# Antibody Fv design against a DUF6129 domain-containing protein

The target was a DUF6129 domain-containing protein from Gammaproteobacteria.

Target sequence: MIAEQELFDVAEFVKTNGLSEAVIAELRTKFPGKHFTWCMEDDIHSGKPVYEGEGFDIYVVNSMDHCSVLTNDLESASGFVLAELIEE

Starting Fv, with heavy (HC) and light (LC) chains each numbered sequentially: VH: EVQLVQSGAEVKKPGESLKISCQAFGYTFTSNRIEWIRQMPGQGLEWIGLIRISNSKINYNENFKGQATLSADKSSSTAYLQWSSLKASDTAMYFCARRGGKRPVSNGPAYWGQGTMVTVSS VL: DVVMTQTPLSLPVTPGEPASISCTSGQSPFYNEFFYTLHWYLQKPGQSPKLLIYKISNLASGVPDRFSGSGSGTDFTLKISRVEAEDVGVYFCSQTYMSEITFGQGTKLEIK

The predicted pose of the binder on its target:
Amino acid sequence: MIAEQELFDVAEFVKTNGLSEAVIAELRTKFPGKHFTWCMEDDIHSGKPVYEGEGFDIYVVNSMDHCSVLTNDLESASGFVLAELIEE
Amino acid sequence: EVQLVQSGAEVKKPGESLKISCQAFGYTFTSNRIEWIRQMPGQGLEWIGLIRISNSKINYNENFKGQATLSADKSSSTAYLQWSSLKASDTAMYFCARRGGKRPVSNGPAYWGQGTMVTVSS
Amino acid sequence: DVVMTQTPLSLPVTPGEPASISCTSGQSPFYNEFFYTLHWYLQKPGQSPKLLIYKISNLASGVPDRFSGSGSGTDFTLKISRVEAEDVGVYFCSQTYMSEITFGQGTKLEIK
């Protein structure tokens, strides 16, 4: 479960600090029990972000028996995918 | 027109190192990633790794960690593949490639360099 | 450590006849479908590979509509409805999972 405020707190942290290995490590510390994945936007082939920032999008995932799936339902979500946008 | 132009063929001896260049034209070099793929003679394609030019993030095929090193020079729009301590089994055609953009929209290599043949023989 | 398996590895075809190439992806128990897709490439002799079909079923620019791609899960198929002489070469399937790319072994299509 991800609270709406947790989503905005993650978004504000990324907005302030950018995306890097160090930022991902700190997010894991700040939000224990949540998964964080850093990728590029072209690593994602389907689904829509739950938050659109400047230079990044946030997706949320729900864990299943063998995989995670993208969801728009924060109540069922257990992790974040932070996608760095590609400049065209 | 997106174009990737690679350095010329090389003949090497076992134990020597390799540095191949891949110069990009026709797009903003920092806006995409460069993939490296090799093809041993008469065989299939092997993904070596990629470099994201904007932030220098690198992902390697685990089988080539410690052998391959990827880098880029933004000022010359050039990506590099370095290979340490070549073996005869590293004889291959080495390609650089870029993922697709708006057309086609793909997550795999869409624009390929002409290839660099590397022959490693004693 | 994903393995892609193509069949057949050699495909002699009479011009005007259909051709079909299969590609089977290895599976990971922690597989996230939203990071996954599959492409097809054609490599003609002495040339670099050329993107033929991206994201399972989309034709790349300039590719004739006699080519089609389909599949889901771990099983994917490239079809040519009527083979022409220009279709000779080696066909590769390629899966992309996030940053990682894996190629099939290749299928050599030849005219009988």

All structures and binding outcomes here were computed predictions, with no experimental measurements behind them.

## The heavy chain and the target's acidic helix

The first variant combined HC Arg33→Asn and HC Arg52→Trp. Arg33, in CDR-H1, had formed salt bridges with target Asp42 and Asp43, while Arg52, in CDR-H2, lay against target Met40 and Ile86. With both introduced, predicted binding held steady, and the starting design remained the baseline. Asn33 made no lasting contact, but Trp52 covered target Met40, Asp42 and Ile86. The pose shifted, letting HC Arg103 hydrogen-bond to the backbone of target Ile44 and Gly47, which may have offset the lost salt bridges.

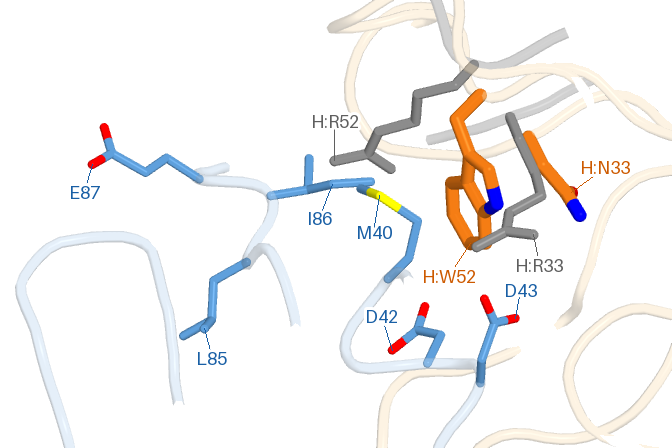
HC Arg33→Asn and HC Arg52→Trp near target Met40, Asp42, Asp43 and Ile86, with old side chains gray, new ones orange and target residues blue. Each close-up shows one of several predicted models, with close polar atoms joined by dashes; only those that persist from model to model count as bonds in the text.

HC Arg52→Glu was paired with HC Asn107→Ala, replacing a CDR-H3 residue that hydrogen-bonded to target His45. In their presence, predicted binding appeared diminished. Glu52 kept only target Met40, Ala107 lost His45, and HC Arg33 lost its bridge to target Asp42. A carboxylate probably suited this acidic surface poorly, though either substitution could have been responsible.

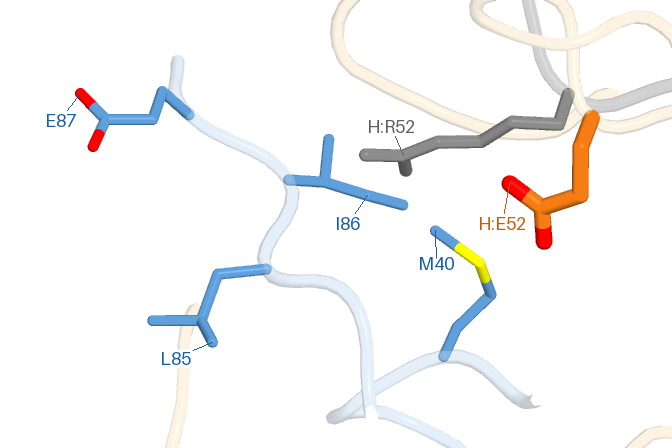
HC Arg52→Glu beside target Met40 and Ile86.

## Around target His45 and Asp43

LC Thr37→Asn changed a CDR-L1 residue that rested against target His45. In terms of predicted binding, it was a large step backward from the baseline. No reliable pose emerged. Threonine's compact, branched shape may have been needed to seat the histidine or support the loop.

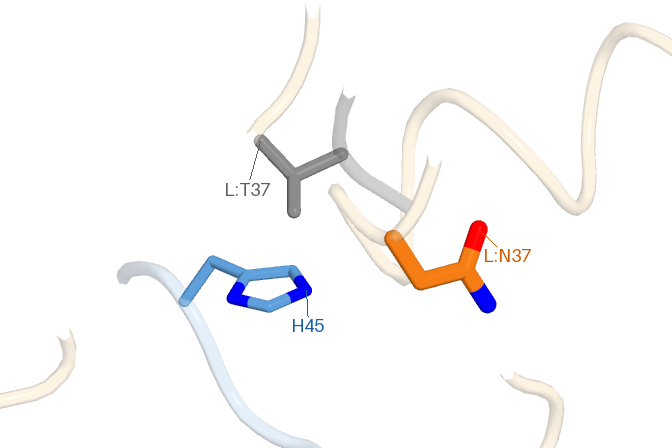
LC Thr37→Asn beside target His45.

HC Asn107→Ser and LC Tyr36→Gln altered the hydrogen-bond partner of target His45 and a tyrosine that only grazed it. Introducing them gave looser predicted binding. Gln36 still grazed the histidine, while Ser107 had no steady contact. As with alanine, the shorter residue at HC 107 may have fallen short of His45, although neither was tested alone.

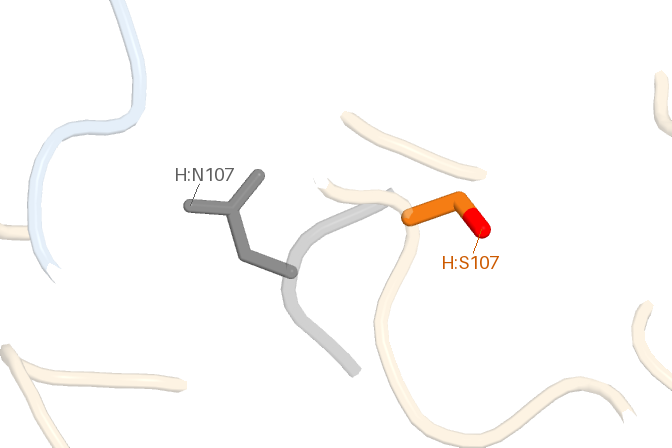
HC Asn107→Ser, with the old binder overlaid on the new pose and no target residue close enough to draw.

LC Ser99→Leu replaced a CDR-L3 residue at the edge of target Asp43. With leucine present, predicted binding appeared sharply diminished, and the complex could not be placed with confidence. A larger, nonpolar side chain may have crowded the carboxylate.

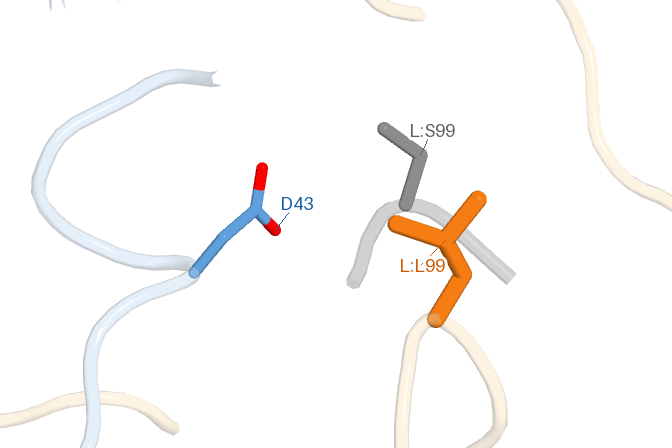
LC Ser99→Leu beside target Asp43.

HC Arg33→Lys kept the positive charge that had paired with target Asp42 and Asp43. For predicted binding, it was a major setback, leaving no dependable pose. Charge alone evidently did not replace arginine's reach and forked hydrogen bonding. Asparagine had been tolerated here, but only alongside HC Trp52 and in a shifted pose.

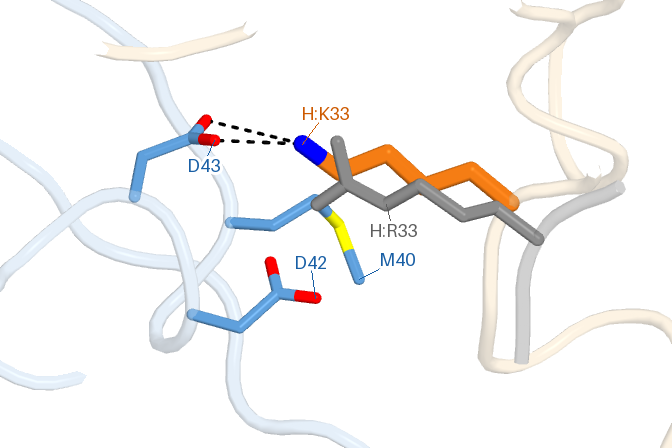
HC Arg33→Lys near target Met40, Asp42 and Asp43.

## CDR-L1 and the neighbouring loops

LC Phe34→Arg replaced a ring that lay on target Val61, Ser68, Leu70 and Val81, at a position whose backbone bonded to that of target His45. Once arginine was introduced, predicted binding became far looser and the pose uncertain. This largely hydrophobic patch probably offered little to compensate for burying a charge.

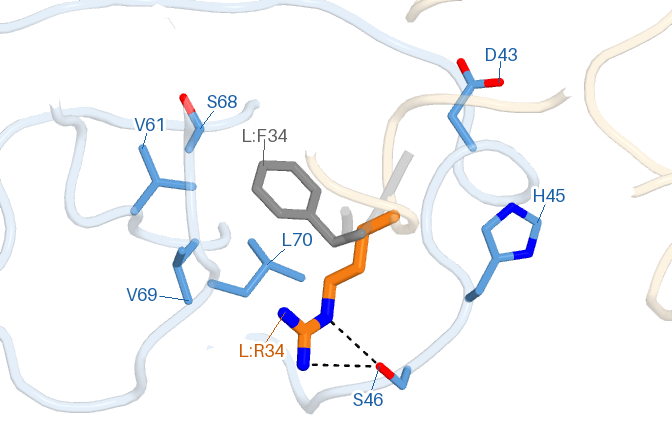
LC Phe34→Arg among target His45, Val61, Ser68 and Leu70.

LC Tyr36→Gln returned with LC Thr37→Arg; the tyrosine had skimmed target His45 and the threonine had pressed against it. In the presence of this pair, predicted binding appeared greatly reduced, with no convincing pose. Gln36 had earlier been compatible with a defined complex, so suspicion fell mainly on the long, charged Arg37.

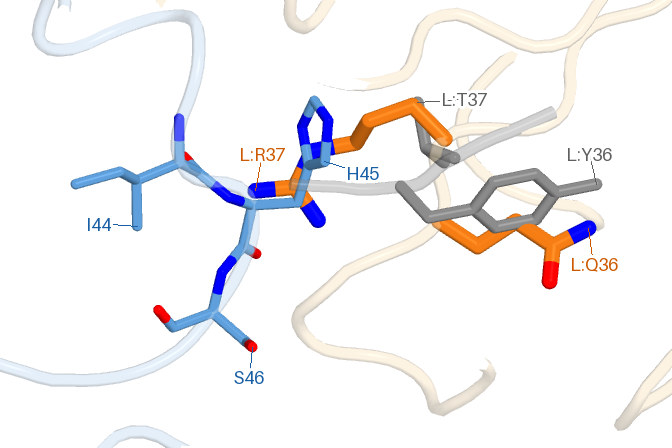
LC Tyr36→Gln and LC Thr37→Arg, overlaid on the baseline pose near target Ile44, His45 and Ser46.

LC Thr37→Pro and LC Ser99→Tyr changed the residues adjoining target His45 and Asp43, respectively. In predicted binding, the variant fell far behind the baseline and had no trustworthy pose. Proline may have distorted CDR-L1, and tyrosine may have crowded the aspartate, but their effects could not be separated.

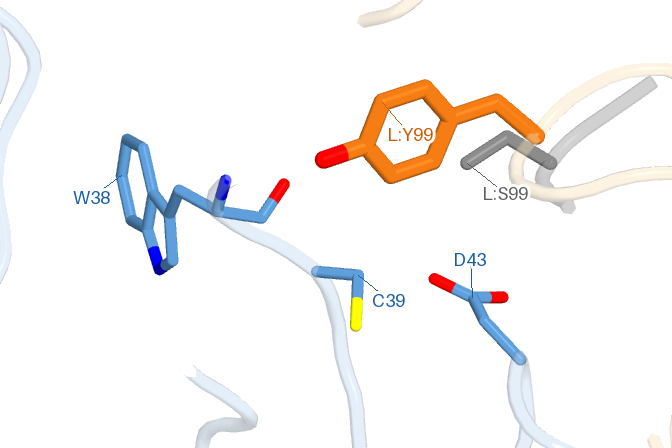
LC Ser99→Tyr, overlaid on the baseline pose near target Trp38, Cys39 and Asp43.

HC Gly101→Ser changed a CDR-H3 residue with no steady target contact, while LC Tyr36→His changed the ring skimming target His45. Introducing both left predicted binding about level, so the baseline was retained. Each position kept its marginal role, which probably explained the tolerance. New links from HC Arg99 to the target Asp42 backbone and from HC Lys102 to target Glu88 brought no net gain.

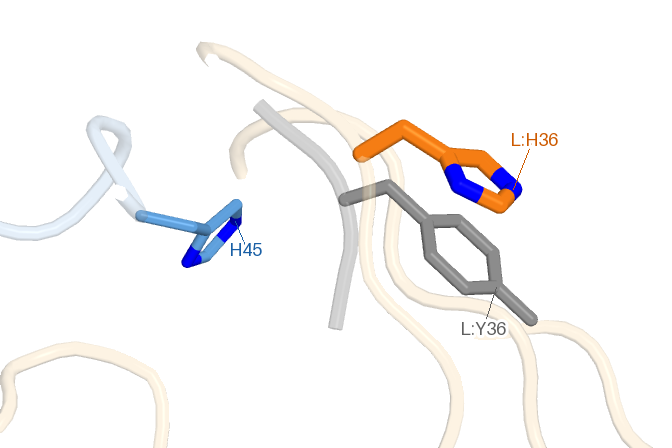
LC Tyr36→His beside target His45.

HC Asn107→Glu accompanied LC Phe35→Asn. Asn107 had bonded to target His45, and Phe35 had covered target Thr37, Cys39, Asp43, Ile44 and Val81 while hydrogen-bonding to the His45 backbone. With these substitutions, predicted binding appeared weaker, and the pose was unresolved. Losing the ring's broad packing was a plausible cause, as was adding an acid near an acidic target.

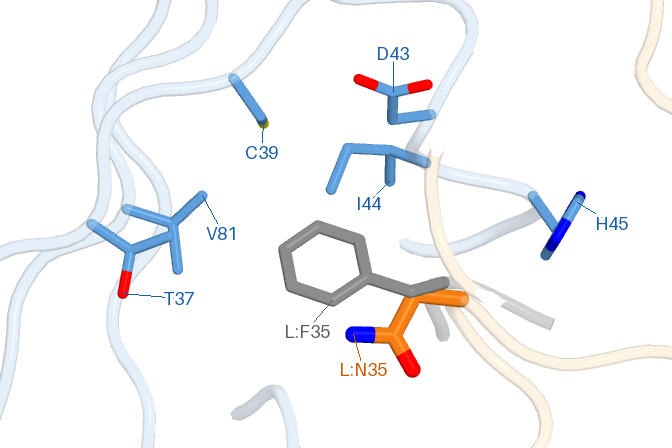
LC Phe35→Asn among target Thr37, Cys39, Asp43, Ile44, His45 and Val81.

## The loops facing target Asp42, Asp43 and Ser68

HC Asn32→His was combined with LC Met98→Gly. Asn32, in CDR-H1, had no steady target contact, whereas Met98, in CDR-L3, leaned on target Asp43. In terms of predicted binding, this was an improvement, and both substitutions entered the baseline. His32 stayed off the target and Gly98 only brushed Asp43. LC Glu33 gained contact with target Val69, while LC Phe35 lost target Ile44. Removing methionine's bulk may have let the light chain settle differently, but neither substitution could be credited alone.

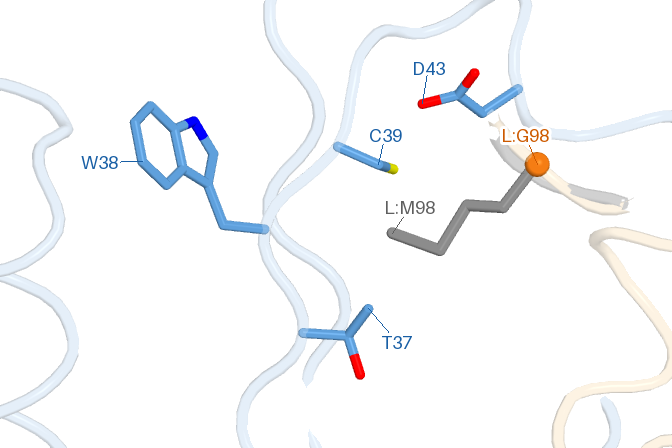
LC Met98→Gly near target Thr37, Trp38, Cys39 and Asp43.

LC Phe35→Trp enlarged the ring that now sat on target Thr37, Cys39 and Asp43. Introducing it gave much looser predicted binding than the new baseline, without a credible pose. Together with the asparagine variant, this suggested a site closely matched to phenylalanine's size and shape.

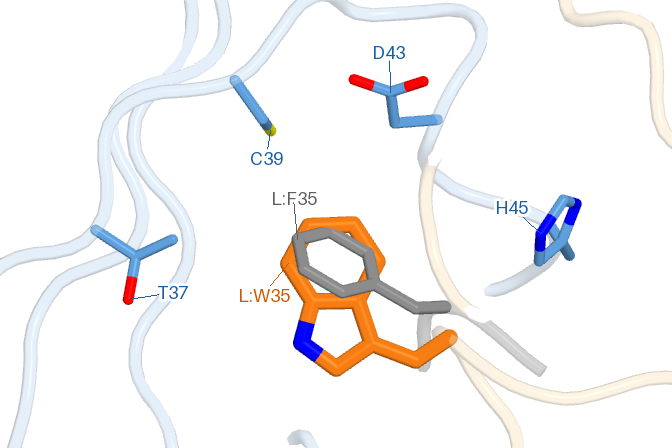
LC Phe35→Trp near target Thr37, Cys39, Asp43 and His45.

LC Phe30→Lys and LC Asn32→Arg replaced CDR-L1 residues that lightly touched target Cys67 and Ser68, respectively. In their presence, predicted binding appeared severely diminished, and no pose was well supported. Such slight contacts did not explain the loss; two added charges may have disturbed the loop's shape.

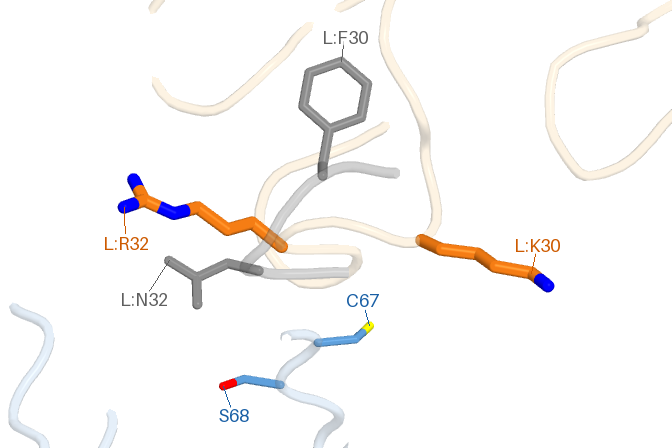
LC Phe30→Lys and LC Asn32→Arg, overlaid on the baseline pose near target Cys67 and Ser68.

HC Arg99→Pro changed a CDR-H3 residue that just reached target Asp42. For predicted binding, it was a step forward, and it joined the baseline. Pro99 had no steady contact itself, but HC Arg52 gained packing on target Ile86, HC Lys57 met target Met40, and HC Ser54 bonded to the target Glu87 backbone. Meanwhile, HC Arg33 lost its bridge to target Asp43, and LC Lys55 lost a bond to the target His45 backbone. The benefit was probably indirect, with proline restraining CDR-H3 so that CDR-H2 could sit closer.

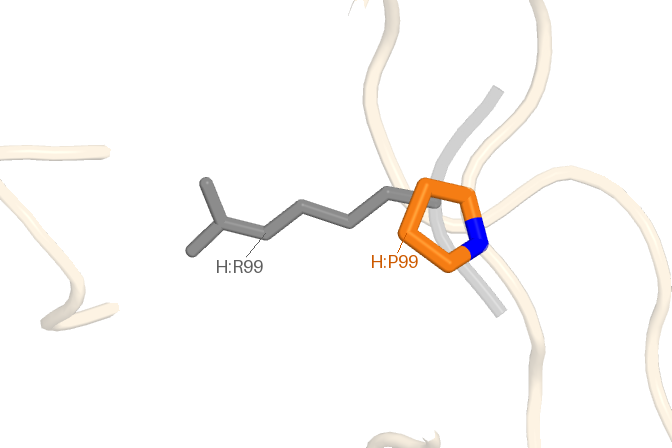
HC Arg99→Pro, with the old binder overlaid on the new pose and no target residue close enough to draw.

HC Arg33→His came with LC Tyr31→Asn. Arg33 had kept its salt bridge to target Asp42, and Tyr31 had a backbone-to-backbone bond with target Ser68. Introducing the pair made predicted binding far looser. His33 touched and hydrogen-bonded to Asp42, and Asn31 preserved the backbone bond. The lost ion pair or the missing tyrosine ring could have accounted for the drop.

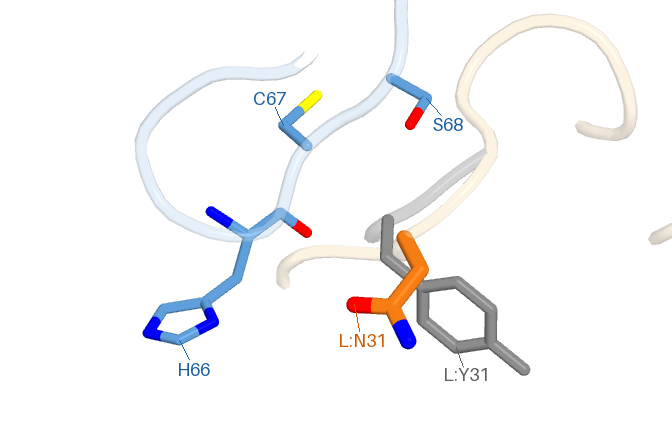
LC Tyr31→Asn beside target His66, Cys67 and Ser68.

LC Leu38→Ile changed a CDR-L1 residue with no steady target contact. With isoleucine present, predicted binding appeared diminished. Ile38 also stayed clear of the target, while LC Phe30 gained packing on target Cys67 and LC Lys55 regained its bond to the target His45 backbone. These gains did not explain the result; altered packing within the Fv may have.

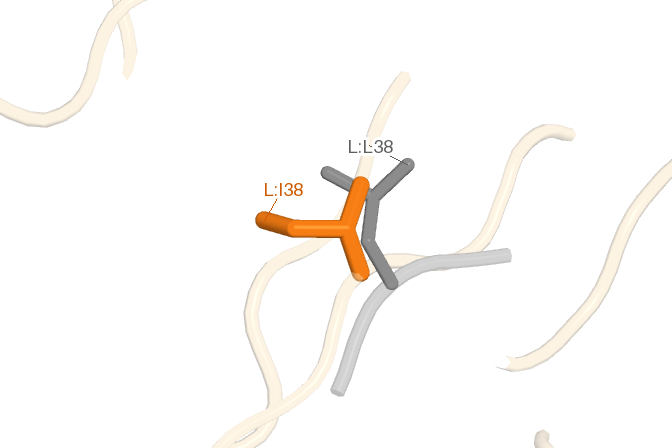
LC Leu38→Ile, with no target residue close enough to draw.

## The resulting interface

The best design carried HC Asn32→His, HC Arg99→Pro and LC Met98→Gly. Its predicted binding was far better than the start's, although its modelled interface was only moderately confident.

Final sequence: VH: EVQLVQSGAEVKKPGESLKISCQAFGYTFTSHRIEWIRQMPGQGLEWIGLIRISNSKINYNENFKGQATLSADKSSSTAYLQWSSLKASDTAMYFCARPGGKRPVSNGPAYWGQGTMVTVSS VL: DVVMTQTPLSLPVTPGEPASISCTSGQSPFYNEFFYTLHWYLQKPGQSPKLLIYKISNLASGVPDRFSGSGSGTDFTLKISRVEAEDVGVYFCSQTYGSEITFGQGTKLEIK

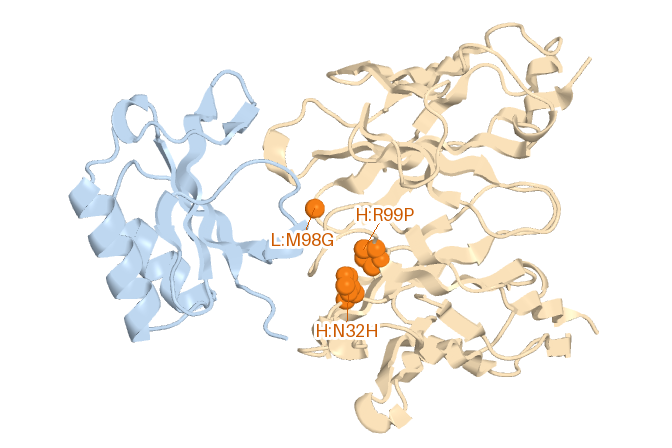
The whole final complex, with the target pale blue, the binder pale orange and side chains that differ from the start as orange spheres.

The predictions favored an interface anchored by two CDR-L1 phenylalanines. LC Phe34 covered target Ile44, Val61, Ser68, Leu70 and Val81, and LC Phe35 covered target Thr37, Cys39, Asp43 and Ile44. Backbone bonds from LC Tyr31 and Glu33 to target Ser68, and from LC Phe34 to target His45, held this loop in place.

Around target His45 and Asp43, the models favored small residues. LC Thr37 and Thr96 lay against the histidine, LC Gly98 bonded to it through the backbone, and LC Ser99 hydrogen-bonded to the aspartate.

The acidic side of the target suited long, basic side chains. HC Arg33 paired with target Asp42, HC Arg52 with Asp42 and Asp43, and HC Lys57 with Glu84, the latter two also lying on target Met40. Proline was favored at HC 99, apparently for loop shape.

The predictions argued against charge at LC 34, a larger or polar residue at LC 35, bulk at LC 99, replacing LC Thr37 and, less certainly, acids at HC 52 or 107. Even conservative substitutions at HC Arg33 and LC Leu38 carried a predicted cost.